# Shaping a nanobody against a gene transfer agent family protein

The site on this gene transfer agent family protein poses a mixed chemical problem. Its helices and strands carry nonpolar side chains among polar and charged ones, and a nearby loop is rich in acidic residues. A binder has to cover the greasy surface while compensating any polar group it shields from water.

Target sequence: MRPARSFVWPAGEHDFCLGIGELRALEQRSDAGCFVILTRLLTSQWKIDDVLQPIRLGLIGGGMDEREAQRTIDRALEIASPYSLAVPAATILHSFLMWDEEADQPGELKAGTEKAARRSRTEKQDGPSST

Starting nanobody sequence: ELQLVESGGGLVQAGGSLTVSCAASGDISGVYLMGWSRQAPGKERELVAEIFLGQRISYADTVKGRFTISRDNAKNTLYLQMNSLKPEDTAMYYCKARQPIGGDPVLHWGQGTQVTVSG

All structures and binding outcomes here are computed predictions, and none comes from an experiment. Residues are numbered sequentially along each chain, not by an antibody scheme, and belong to the binder unless identified as the target's. Each step mutates the current lead, meaning the best design so far, beginning with the starting nanobody.

## Step 1: F52Y/G103I

The binder with F52Y/G103I is predicted to bind far less avidly than the current lead. F52, in CDR2, rests against the target's helical A90, T91 and H94, while G103, in CDR3, grazes target F35. The variant cannot be placed reliably on the target. Either the added hydroxyl or the added bulk could be responsible, and neither mutation is kept.

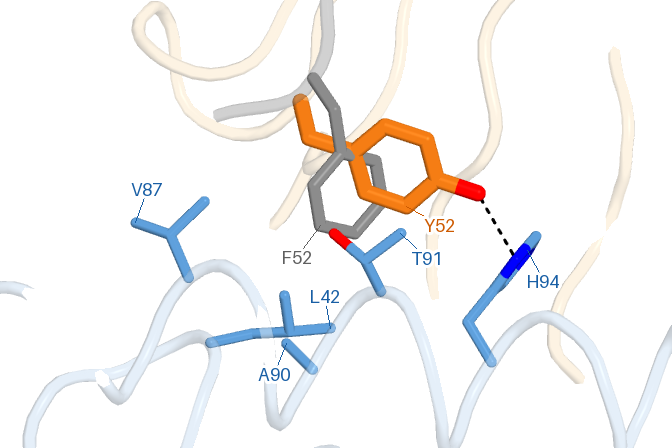
F52Y near target L42, A90, T91 and H94, with the old side chain gray, the new one orange and target residues blue. Dashes in these pictures mark polar contacts in a single prediction; the text goes by what most predictions agree on, which may be fewer bonds.

## Step 2: R56M/V106L

R56M/V106L pushes predicted binding sharply upward. In CDR2, R56 touches target T91 and hydrogen-bonds to the backbone of target V8. M56 instead nestles among target F7, V87, P88 and T91, a largely nonpolar patch that plausibly suits an uncharged, flexible chain. In CDR3, L106 loses valine's contact with target K115.

The binder also shifts, and framework S37 gains a hydrogen bond to target E102. The mutations' effects cannot be separated, and both enter the current lead.

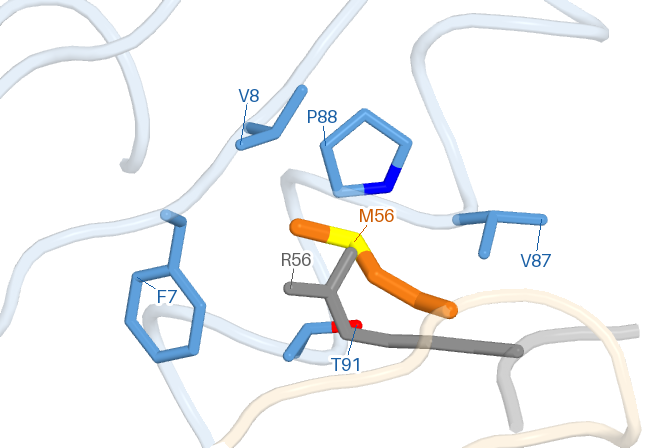
R56M among target F7, V8, V87, P88 and T91.

## Step 3: G103V/L107R

The computed outcome for G103V/L107R, against the current lead, is a large loss. Both CDR3 changes add local contacts: V103 leans on target F35, and R107 keeps leucine's contact with target E101 while bonding to its backbone and pairing with target D104. However, the binder moves, breaking the Y32 hydrogen bond to target H94, the S58 contact with target F7 and the K64 salt bridge to target E13. Those losses probably outweigh the gains.

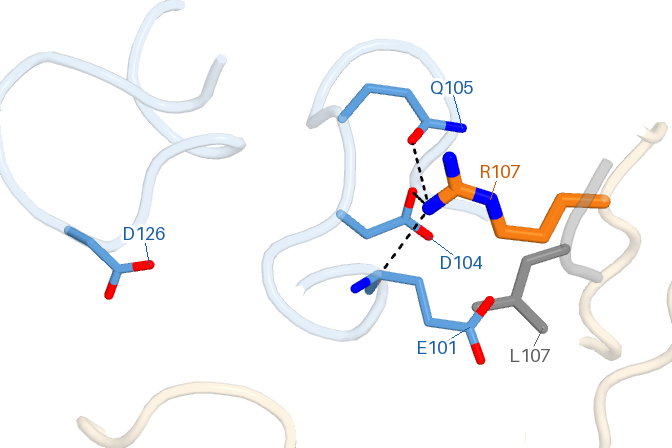
L107R near target E101 and D104.

## Step 4: I101Q/L107H

I101Q/L107H gives a much weaker predicted hit than the current lead. In CDR3, I101 lies against target L42 and L107 against target E101. Both replacements are more polar and may pack less well, but the variant has no dependable modelled arrangement in which to check this.

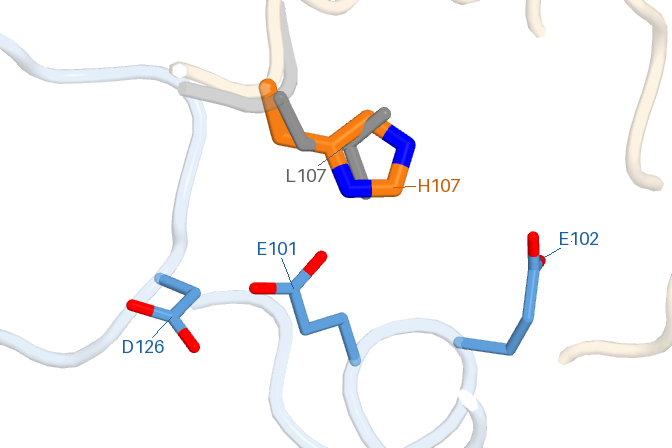
L107H laid onto the earlier design's pose, near target E101, E102 and D126.

## Step 5: E50Q/R98H

With E50Q/R98H, the binder is expected to hold the target far less tightly than the current lead does. In CDR2, Q50 gives up a salt bridge to target R5. In CDR3, H98 still meets target H94, but loses target M98 and trades the salt bridge with target E101 for a hydrogen bond. K96 picks up that charge partner as the binder shifts, yet L53, S58 and K64 each lose an interaction.

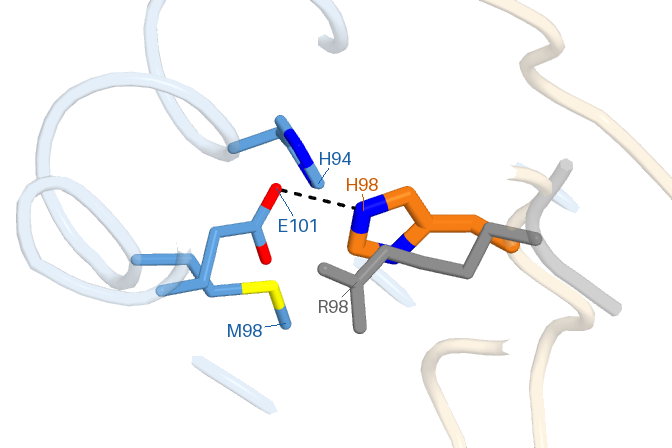
R98H beside target H94, M98 and E101.

## Step 6: M56L/L107I

M56L/L107I drives modelled binding steeply downward. M56 fills the patch around target F7 and V87, and L107 touches target E101. The swaps preserve nonpolar character, yet no trustworthy complex emerges, suggesting that side-chain shape matters at one or both positions.

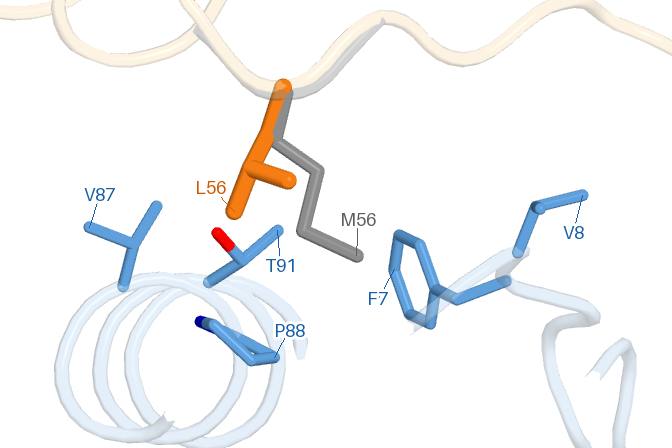
M56L laid onto the earlier design's pose, among target F7, V87, P88 and T91.

## Step 7: Y32L/S58T

Relative to the current lead, the predicted result of Y32L/S58T is a heavy loss. Y32, in CDR1, covers target L42 and H94 and hydrogen-bonds to the latter. S58, in CDR2, bonds to target R5 and touches target F7. The variant's placement is uncertain. Leucine cannot supply tyrosine's hydrogen bond, though threonine's extra methyl may share the blame.

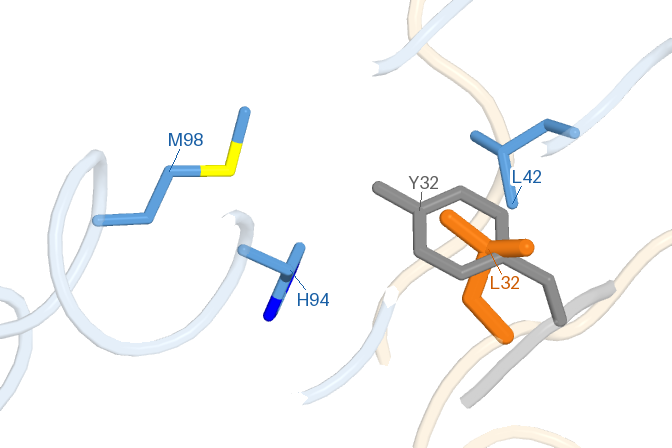
Y32L near target L42, H94 and M98.

## Step 8: F52L/I101L

The binder with F52L/I101L is modelled as a far weaker hit than the current lead. F52 spans target L42, A90, T91 and H94, and I101 also touches target L42. Losing the broad ring may leave this helical surface poorly covered, but no reliable binding geometry is available to confirm it.

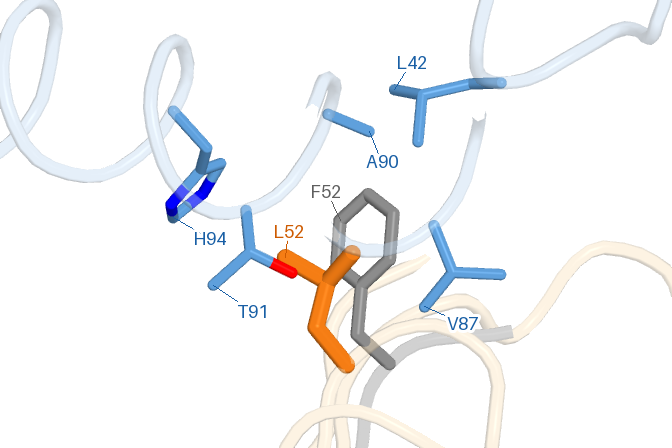
F52L against target L42, A90, T91 and H94.

## Step 9: S58T/K96S

S58T/K96S is predicted to make the binder far less avid than the current lead. T58 only brushes target R5, losing serine's hydrogen bond there and its contact with target F7. In CDR3, S96 forfeits lysine's salt bridge to target E102. The binder shifts and S37 also lets go of that glutamate, which may leave its charge poorly compensated.

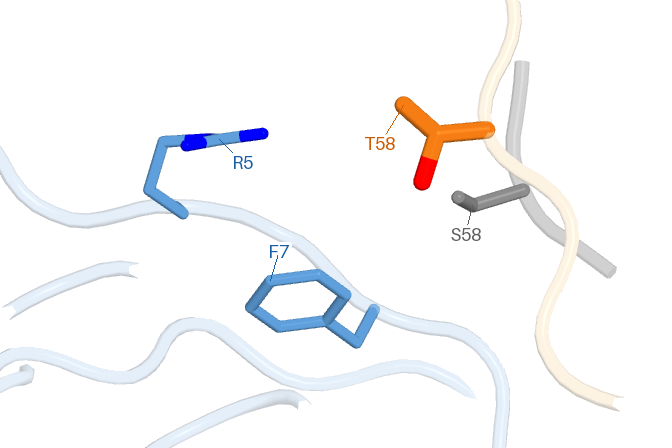
S58T beside target R5 and F7.

## Step 10: E50Y/P100L

E50Y/P100L moves computed binding upward. E50 pairs with target R5 but also sits near the like charge of target E102. Y50 gives up both and rests on target T91. In CDR3, L100 reaches target L42, where proline has no lasting contact, and I101 leaves it as the binder resettles.

Charge relief and new packing may both help, although the neutral Q50 did not rescue step 5. Both mutations join the current lead.

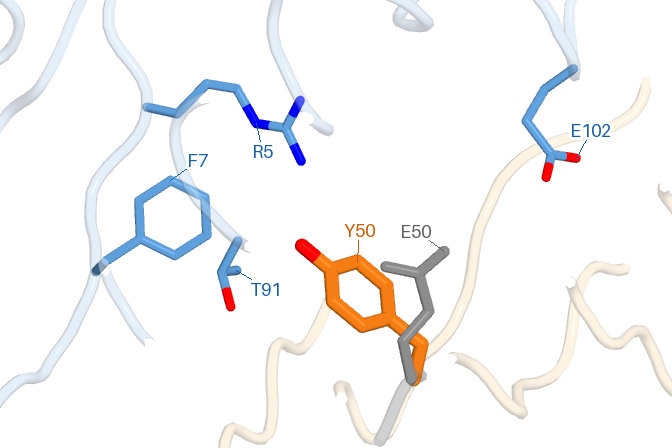
E50Y near target R5, F7, T91 and E102.

## Step 11: Y50H/M56W

For Y50H/M56W, the modelled outcome is a large loss against the current lead. H50 loses tyrosine's contact with target T91. W56 keeps target V87, P88 and T91 and reaches target V8 and W9, but leaves target F7. The rigid indole may fit less well despite its reach, or the damage may come mainly from position 50.

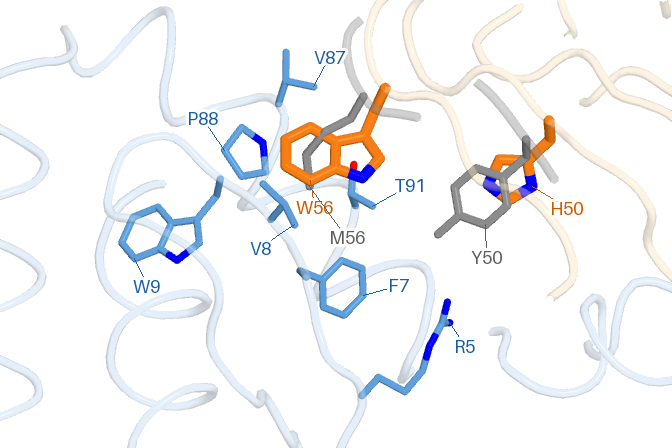
Y50H/M56W near target F7, V8, W9, V87 and T91.

## Step 12: Y32W/L53F

Y32W/L53F yields a much weaker computed hit than the current lead. Y32 bonds to target H94, while L53, in CDR2, lies against target L42 and V87. Both replacements are larger and may crowd the helices, an inference only, since the variant finds no convincing position.

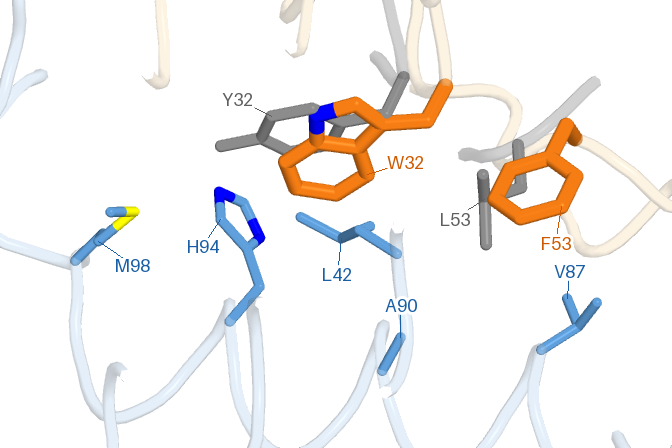
Y32W/L53F near target L42, V87 and H94.

## Step 13: F52L/L107K

The binder with F52L/L107K is expected to bind far less avidly than the current lead. L52 retains target T91 and H94 but loses target L42 and A90, and Y32 parts from target H94. K107 forms salt bridges with target E101 and E114, which leucine only skims. These new charge pairs apparently cannot repay the losses on the helices.

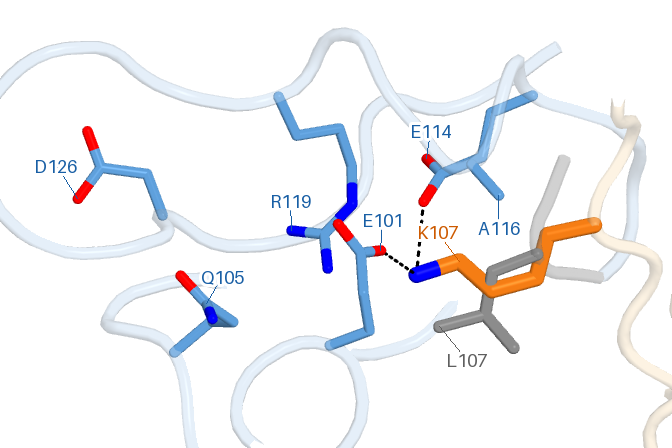
L107K near target E101, E114 and A116.

## Step 14: F52M/L107Q

F52M/L107Q pushes predicted binding downward. Like leucine, M52 keeps target T91 and H94 but misses target L42 and A90. Q107 adds a backbone hydrogen bond to target E114. The repeated pattern suggests that position 52 needs phenylalanine's flat ring, although it is never mutated alone.

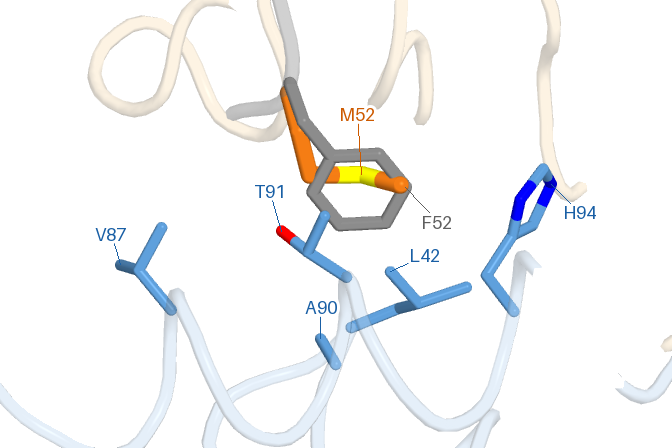
F52M against target L42, A90, T91 and H94.

## Step 15: S58Y/R98W

The predicted outcome for S58Y/R98W, compared with the current lead, is a gain. S58 by now only grazes target F7, whereas Y58 lies against target R5 and F7. W98 replaces arginine's salt bridge to target E101 with a hydrogen bond and also covers target H94 and M98. In the adjusted complex, L33 meets target H94 and Y50 bonds to target S95.

These large rings probably help by combining broad packing with a polar group; the smaller histidine in step 5 missed target M98. Both mutations are carried forward.

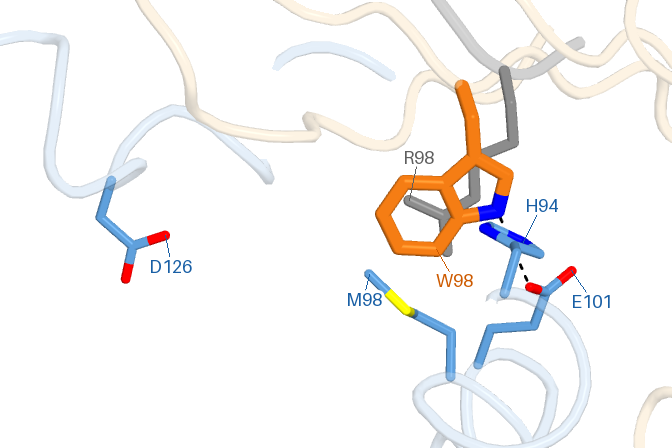
R98W beside target H94, M98 and E101.

## Step 16: M56T/W98M

M56T/W98M makes a far weaker predicted hit than the current lead. T56 gains a hydrogen bond to target T91 but loses target V87 and P88. Methionine at binder position 98 keeps only target H94, and Y50 separates from target T91 and S95 as the binder shifts. Reduced packing is a likely explanation.

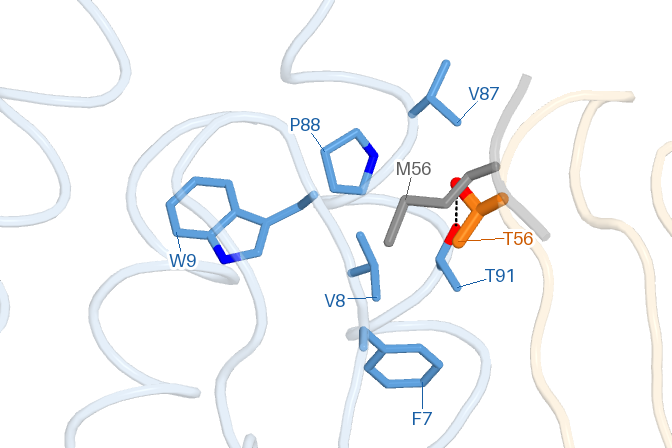
M56T among target F7, V87, P88 and T91.

## What this target wants from a binder

The best design overall comes from step 15. It carries E50Y/R56M/S58Y/R98W/P100L/V106L and is predicted to bind far better than the start.

Final sequence: ELQLVESGGGLVQAGGSLTVSCAASGDISGVYLMGWSRQAPGKERELVAYIFLGQMIYYADTVKGRFTISRDNAKNTLYLQMNSLKPEDTAMYYCKAWQLIGGDPLLHWGQGTQVTVSG

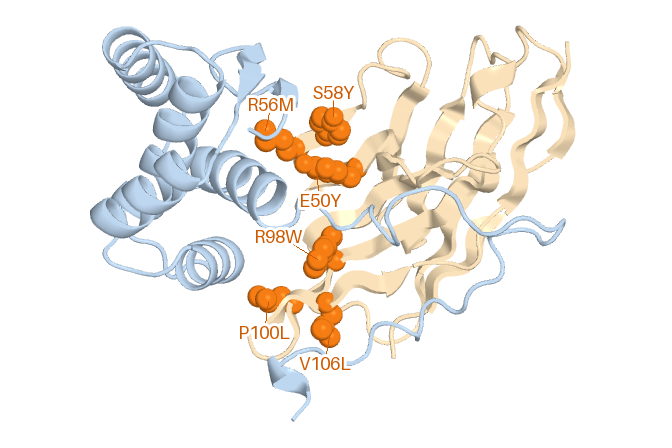
The final complex, with the target pale blue, the binder pale orange and side chains that differ from the start as orange spheres.

The predictions favor a broad aromatic and nonpolar face. Y32, F52 and W98 gather around target H94, Y50 meets target T91 and S95, and Y58 covers target R5 and F7. Flexible M56 suits the patch formed by target F7, V87, P88 and T91, while L53 and L100 supply aliphatic contacts to target V87 and L42. Complementary polar groups complete the interface: K96 pairs with target E101 and E102, S37 bonds to target E102, and K64 pairs with target E13.

The predictions disfavor variants that replace F52 or Y32, put a branched or bulky residue at 56, shrink W98 or remove the charge at 96. Extra polar contacts at 107 never accompany an improvement. Because the mutations come in pairs, these preferences are inferences, and any new contact is best weighed against what the rest of the interface loses.